Client: How can a minibinder grip a surface where exposed hydrophobic side chains lie among charged groups and open loop backbone? My target is a CENP-V/GFA domain-containing protein from Burkholderiales.

Target sequence: MQIPATLECLCGQVQLRIAGEPVARANCHCQACRDFYATPVFAATAWEPANVVVARGAQHLATYHHATRQLQRQFCPQCGETLFGINRLGMSVVPNTLFARACGGALPDALQPAMHLFYRHRVLDVDDALPKYLDGWDGPVHKAGF

Starting binder: QSAMFRYFARRLGMSLEEFEEVYRLYKAGTRRSRREARELVEKKLGKNPSKPPKEIVQEVLRRDR

Structure prediction before any mutation:
Amino acid sequence: MQIPATLECLCGQVQLRIAGEPVARANCHCQACRDFYATPVFAATAWEPANVVVARGAQHLATYHHATRQLQRQFCPQCGETLFGINRLGMSVVPNTLFARACGGALPDALQPAMHLFYRHRVLDVDDALPKYLDGWDGPVHKAGF
Amino acid sequence: QSAMFRYFARRLGMSLEEFEEVYRLYKAGTRRSRREARELVEKKLGKNPSKPPKEIVQEVLRRDR
Repeated sequence: MQIPATLECLCGQVQLRIAGEPVARANCHCQACRDFYATPVFAATAWEPANVVVARGAQHLATYHHATRQLQRQFCPQCGETLFGINRLGMSVVPNTLFARACGGALPDALQPAMHLFYRHRVLDVDDALPKYLDGWDGPVHKAGF
Repeated sequence: QSAMFRYFARRLGMSLEEFEEVYRLYKAGTRRSRREARELVEKKLGKNPSKPPKEIVQEVLRRDR
């Protein structure tokens, strides 16, 4: 399954062009991501900024800056959909739902999450085989039943 | 992990080989090896780097790993 080269917001006004491979593939459980993206788990891919380009509708995008964190998201004011954000490490993060929608409801294998981050702060348990880092990348791992 | 390491290296102004050495020293886990890792980073970035390089250093070289 190929990574889609283009993604659109729900109304089609904004189009992203995607290139290359993601830098990271993760489900984030931290409170900041949960609140900022309005989701119990932020399932996203992170990219080099140059690999996530606004190909159409840049003049229509709005930005919301987090009040206190190095975090922002770009969204279409017409349909309300978030296209991507910029995280504190300077990566462009794209919600996986955009890729799944472009692929008929299935996330390409190349974009499947590789890990859970900040699992200490989870609001729901996930029973999968992925490593569940309690904190940031490559940190202590949650061990079920231990 | 290799794509993430390439990103980190680029943002820190290092070659991939340089960053891999920093990470190897950090993971060795002694006080001396971790000091060497931080010194290599500081040599590239200075003592007060801009963000995101500062955030990347904190993410990769966290004391409690």

Consultant: It has to cover the greasy patches without stranding polar groups. Every structure and binding effect discussed here is computed, not measured.

Client: Binder Lys51, in helix 4, has no lasting target contact. What about lysine 51 to proline?

Consultant: Predicted affinity is much lower, and no reliable pose emerges. Proline may distort the backbone there.

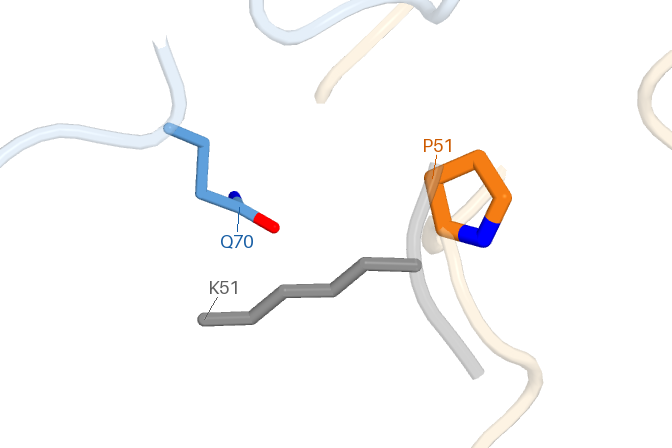
Lysine 51 to proline, overlaid on the earlier pose near target Gln70, with the old side chain gray, the new orange and the target blue. Throughout, dashed lines are the polar contacts of just the one model drawn; the discussion ignores those that don't recur across predictions.

Client: And lysine 51 to proline with proline 52 to valine? Neither original residue steadily touches the target.

Consultant: The calculation strongly disfavors this mutant, and its placement is uncertain. Pro51 alone could account for that.

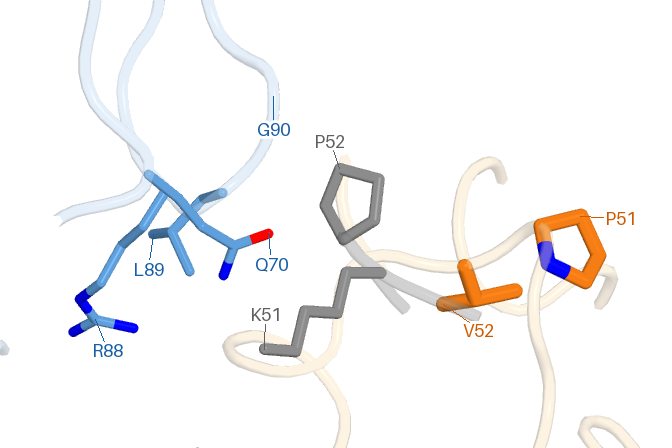
Lysine 51 to proline and proline 52 to valine, overlaid on the earlier pose near target Gln70 and Leu89.

Client: What about lysine 27 to asparagine with glutamate 55 to aspartate? Lys27, in helix 2, pairs with target Asp138; Glu55, in helix 4, hydrogen-bonds to target Gln70 and rests against Arg88.

Consultant: Predicted binding is far weaker, with no dependable pose. Either shorter side chain might fail to reach its partners.

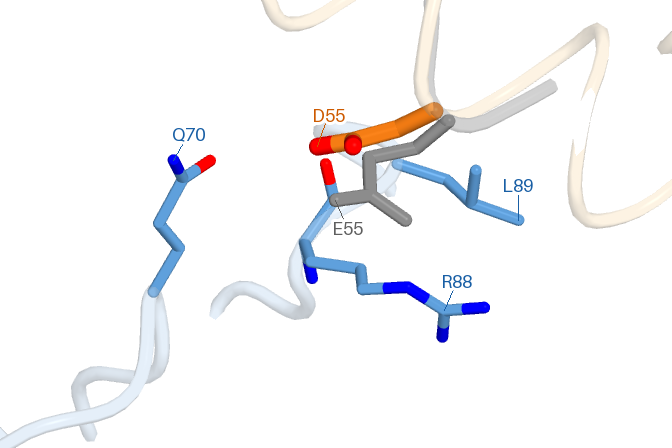
Glutamate 55 to aspartate, near target Gln70, Arg88 and Leu89.

Client: In helix 1, take phenylalanine 5 to arginine with arginine 11 to histidine. Phe5 lies against target Trp137, while Arg11 grazes target Leu89 and Gly90.

Consultant: The pair is predicted to impair binding severely. No convincing complex forms, perhaps because a charge replaces an aromatic contact, though neither mutation is isolated.

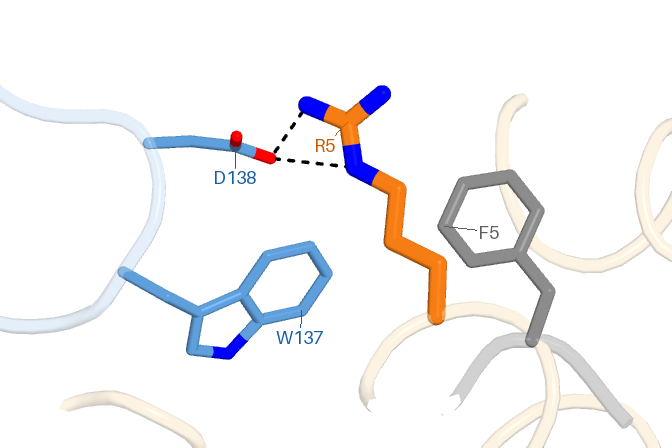
Phenylalanine 5 to arginine, near target Trp137 and Asp138.

Client: And arginine 63 to proline, at a tail position with no stable target contact?

Consultant: Predicted affinity is higher, making this the baseline. Pro63 has no steady partner either. Binder Arg65 gains contact with target Asp138, but binder Tyr23 leaves target Trp137, and binder Asp64 nears the like-charged target Asp135. These contacts explain little; proline may restrain the tail.

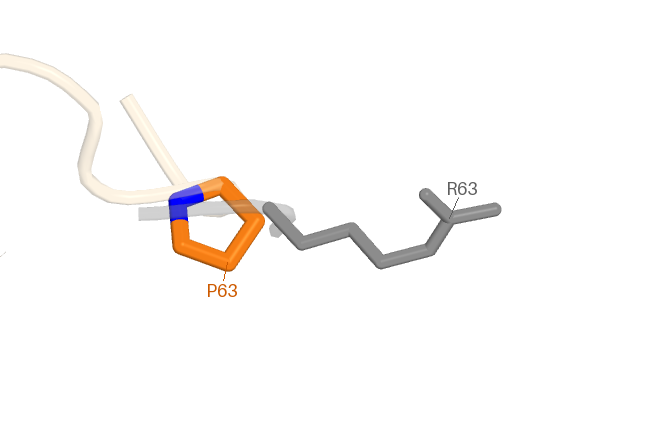
Arginine 63 to proline, with no target residue close enough to draw.

Client: What about proline 52 to valine with proline 53 to glutamine? Neither helix 4 proline holds a target contact.

Consultant: The modelled interaction gets stronger, and both mutations are kept. Val52 settles against target Leu89 and Gly90, while Gln53 stays free. Binder Tyr7, Phe8 and Lys51 gain contacts with target Gly90, Met91 and Gln70 respectively, although binder Glu55 loses its bond to Gln70. Added packing or a more regular helix could be responsible.

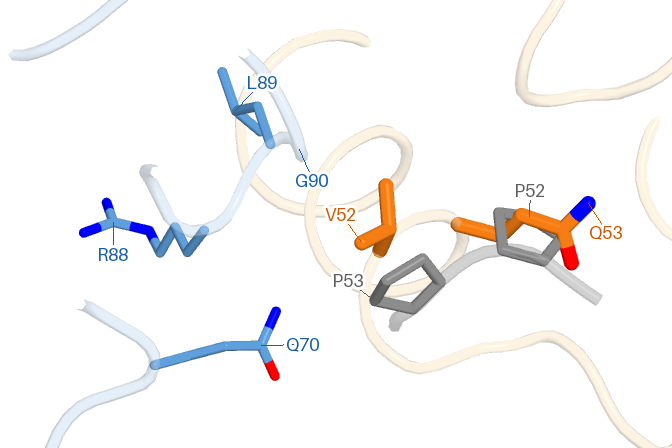
Proline 52 to valine and proline 53 to glutamine near target Leu89 and Gly90, with the old binder overlaid on the new pose.

Client: Tyr7, in helix 1, covers target Val23, Glu48 and Met91 and hydrogen-bonds to the backbone of Leu89 and Gly90. How does tyrosine 7 to threonine fare?

Consultant: Predicted binding is weaker. Thr7 still touches target Val23 and Met91 and hydrogen-bonds to Glu48, but seems too short to reach that backbone.

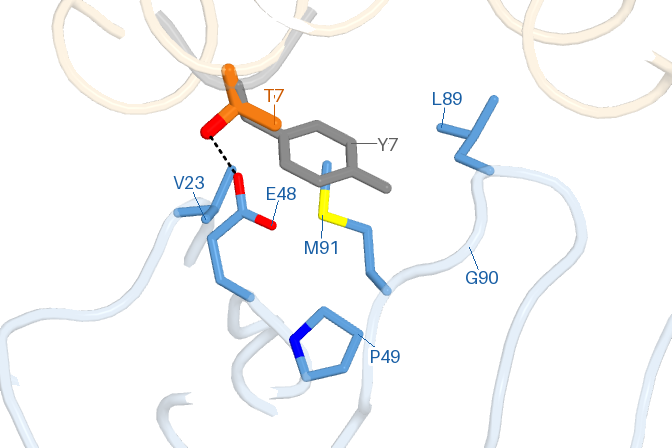
Tyrosine 7 to threonine, near target Val23, Glu48 and Met91.

Client: And tyrosine 7 to glutamate, replacing those same contacts?

Consultant: Predicted affinity is far lower, and the pose is unresolved. Besides removing the ring, this probably puts a negative charge beside target Glu48.

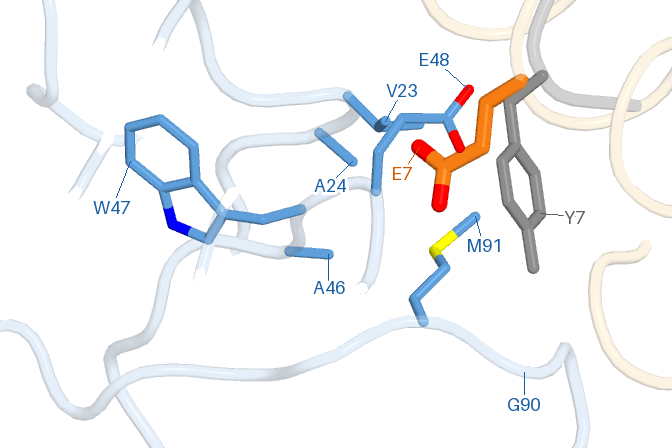
Tyrosine 7 to glutamate, overlaid on the earlier pose near target Val23, Glu48 and Met91.

Client: Consider arginine 11 to glutamine with glutamate 55 to serine. Arg11 skims target Leu89 and Gly90; Glu55 now forms a salt bridge with target Arg88.

Consultant: This mutant is favored by the calculation and becomes the baseline. Gln11 has no lasting contact, while Ser55 hydrogen-bonds to target Gln70 and the Arg88 backbone. Binder Ile56 also meets target Leu89. A small polar residue may let helix 4 sit closer, though either mutation could contribute.

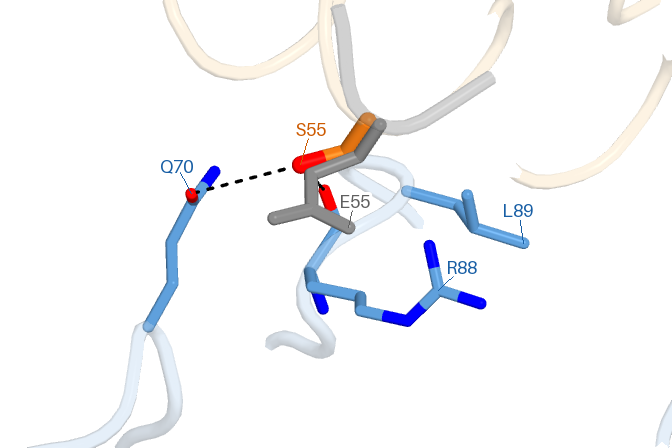
Glutamate 55 to serine, near target Gln70, Arg88 and Leu89.

Client: What of arginine 10 to tyrosine with arginine 62 to tyrosine? Arg10, in helix 1, pairs with target Glu48; Arg62, in the tail, hydrogen-bonds to the target backbone at Gly136 and Trp137.

Consultant: The modelled interaction gets much weaker. Neither tyrosine engages the target, so losing polar anchors on both sides of the site is the likely cause.

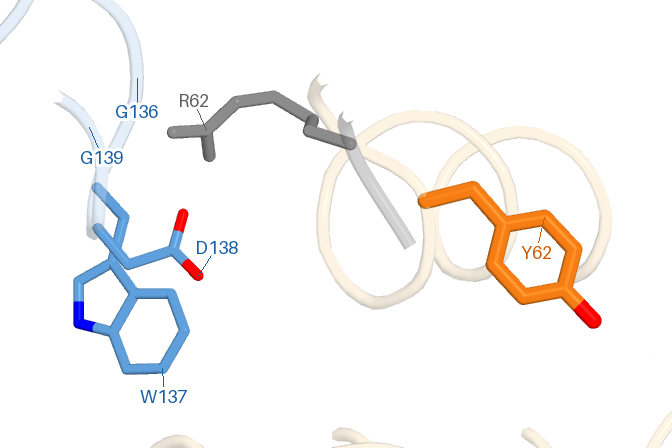
Arginine 62 to tyrosine, near target Gly136, Trp137 and Asp138.

Client: And arginine 62 to lysine alone, at that same backbone contact?

Consultant: It is predicted to impair binding. Lys62 finds no steady partner, suggesting that charge is insufficient: arginine's branched tip can donate hydrogen bonds to neighboring carbonyls at once.

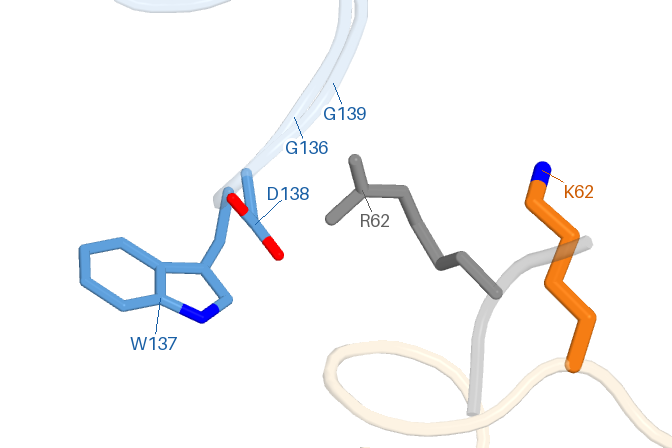
Arginine 62 to lysine, near target Gly136, Trp137 and Asp138.

Client: Met4, in helix 1, spans target Val23 and Trp137. What does methionine 4 to valine do?

Consultant: Predicted affinity is lower. Val4 retains both partners, adding target Ala24 and a backbone hydrogen bond with Val23. However, binder Phe5 and Tyr23 lose target Trp137, so the shorter, branched residue may shift the binder's seating.

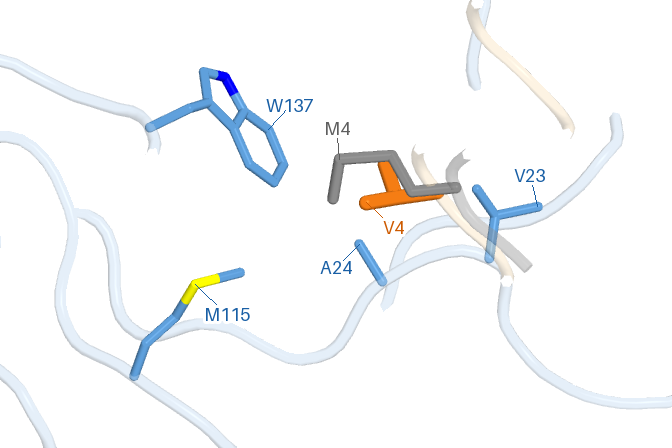
Methionine 4 to valine, near target Val23, Ala24 and Trp137.

Client: And methionine 4 to isoleucine with phenylalanine 8 to leucine? Phe8, a turn along from Met4, contacts target Leu89, Met91 and Trp137.

Consultant: The calculation disfavors them. Ile4 only brushes target Val23 and Ala24, and Leu8 scarcely reaches target Trp137. This patch apparently needs reach and shape as well as hydrophobicity.

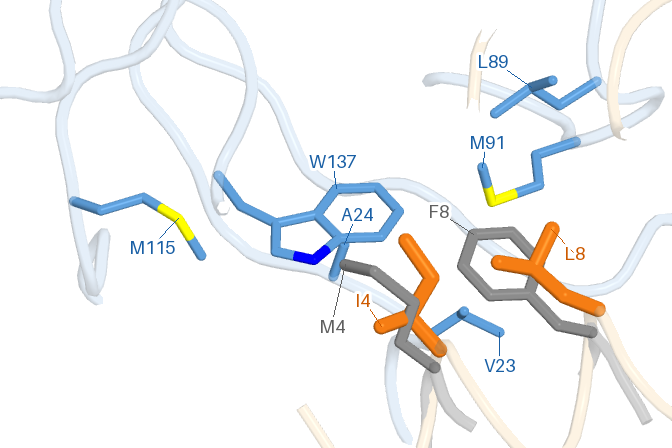
Methionine 4 to isoleucine and phenylalanine 8 to leucine, near target Val23, Met91 and Trp137.

Client: How about glutamine 1 to tyrosine with tyrosine 7 to valine? N-terminal Gln1 touches target Trp137, and Tyr7 has its packing and backbone bonds.

Consultant: Predicted binding is much weaker. Tyr1 keeps target Trp137, but Val7 holds only target Val23 and Glu48, and binder Phe8 loses Trp137. The earlier mutants point toward position 7 as the cause.

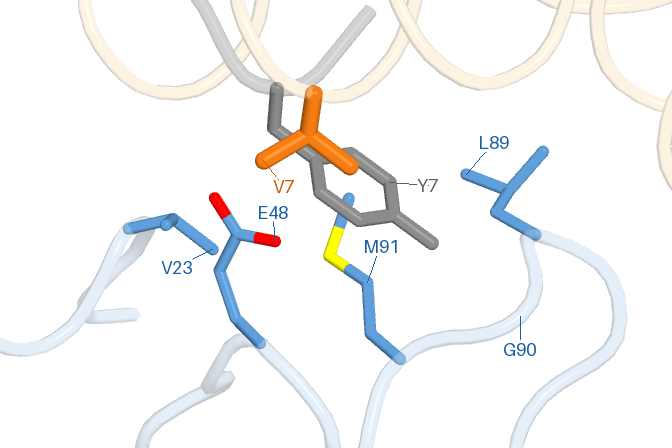
Tyrosine 7 to valine, near target Val23, Glu48 and Met91.

Client: Take methionine 14 to leucine with valine 52 to proline. Met14 is a loop residue without a steady target partner; Val52 sits against target Leu89 and Gly90.

Consultant: Predicted affinity is sharply lower. Leu14 stays unengaged, Pro52 keeps only target Gly90, and binder Arg62 loses its bonds to the target backbone. Proline may reposition helix 4, though Leu14 could also matter.

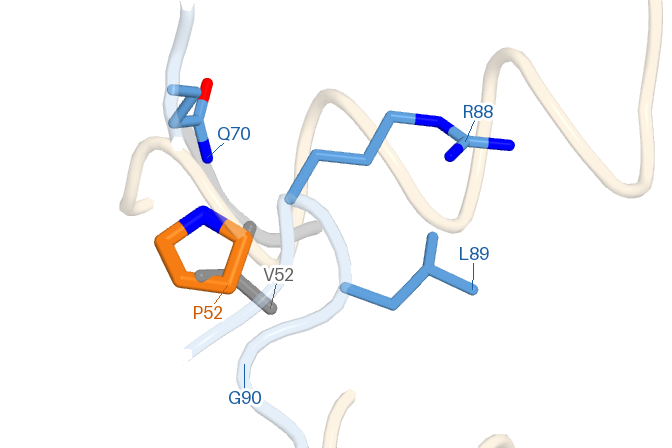
Valine 52 to proline, near target Leu89 and Gly90.

Client: What about tyrosine 7 to isoleucine with lysine 51 to histidine? Tyr7 reaches from target Val23 to Gly90, and Lys51 leans on target Gln70.

Consultant: This mutant is heavily disfavored by the calculation, with no trustworthy pose. Losing tyrosine's ring and hydroxyl plausibly suffices; histidine's share is unknown.

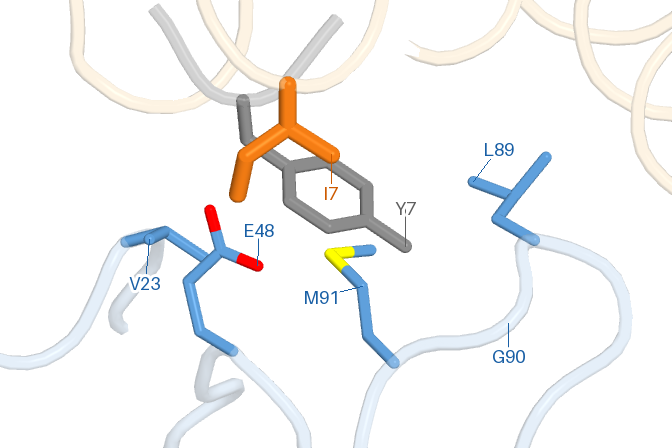
Tyrosine 7 to isoleucine, near target Val23, Glu48 and Met91.

Client: And valine 52 to alanine with glutamate 59 to tyrosine? Both helix 4 residues touch target Leu89, and Glu59 pairs with target Arg88.

Consultant: The modelled interaction gets weaker. Ala52 makes only glancing contacts, while Tyr59 reaches target Leu89, Phe118, Gly136 and Trp137. That broader coverage may not repay the lost salt bridge and valine packing.

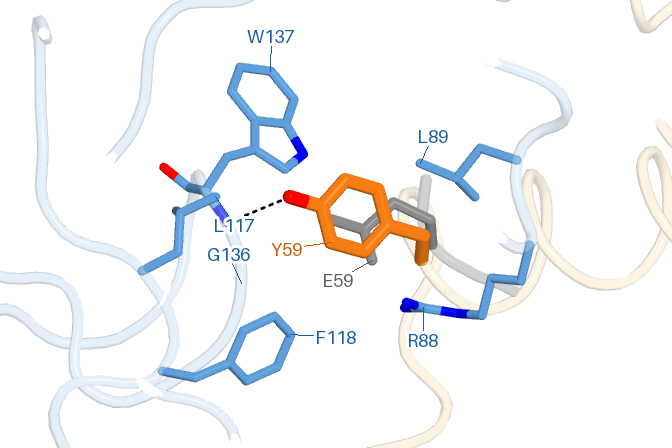
Glutamate 59 to tyrosine, near target Arg88, Leu89, Phe118 and Trp137.

Client: What of alanine 3 to glycine with aspartate 64 to glutamate? Ala3, in helix 1, touches target Val23; Asp64, in the tail, meets target Pro140 near Asp135.

Consultant: Together they are predicted to impair binding. Gly3 hardly reaches target Val23, Glu64 has no stable contact, and binder Arg62 loses target Gly136. Glycine may loosen the helix, or the longer acid may displace the tail.

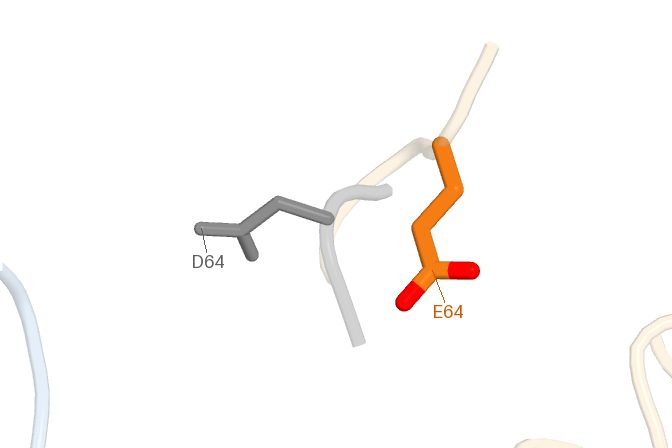
Aspartate 64 to glutamate, with the old binder overlaid on the new pose and no target residue close enough to draw.

Client: Which design comes out best overall?

Consultant: The baseline carrying arginine 11 to glutamine, proline 52 to valine, proline 53 to glutamine, glutamate 55 to serine and arginine 63 to proline. Its predicted binding is far stronger than the starting binder's, and its interface is modelled with confidence.

Final binder: QSAMFRYFARQLGMSLEEFEEVYRLYKAGTRRSRREARELVEKKLGKNPSKVQKSIVQEVLRPDR

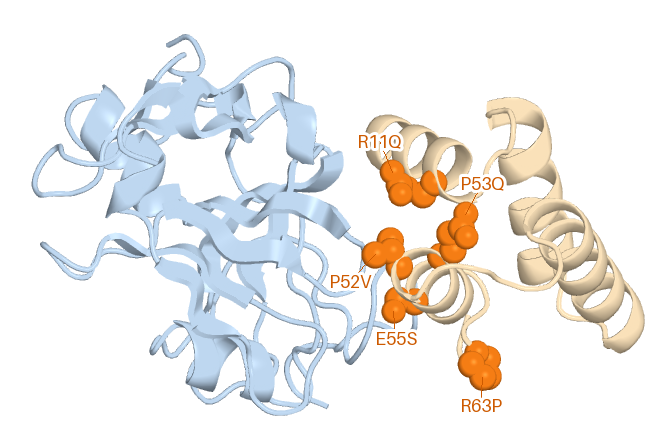
The final complex, with the target pale blue, the binder pale orange and side chains that differ from the start as orange spheres.

Client: So what does this target want from a binder?

Consultant: On binder helix 1, the predictions favor long, flexible Met4 and aromatic Phe5 and Phe8 around target Trp137, plus Tyr7, whose ring covers target Val23 and Met91 while its hydroxyl can reach the backbone. On helix 4, they favor hydrophobic Val52 against target Leu89 and small, polar Ser55 beside target Gln70 and Arg88, although both arrive with companion mutations.

Around that core, the favored design pairs binder Arg10, Lys27 and Glu59 with target Glu48, Asp138 and Arg88 respectively, while binder Arg62, followed by proline, holds the target's loop backbone. The predictions argue against proline at binder positions 51 and 52, smaller or acidic replacements for Tyr7, beta-branched residues at position 4, and lysine as a stand-in for Arg62.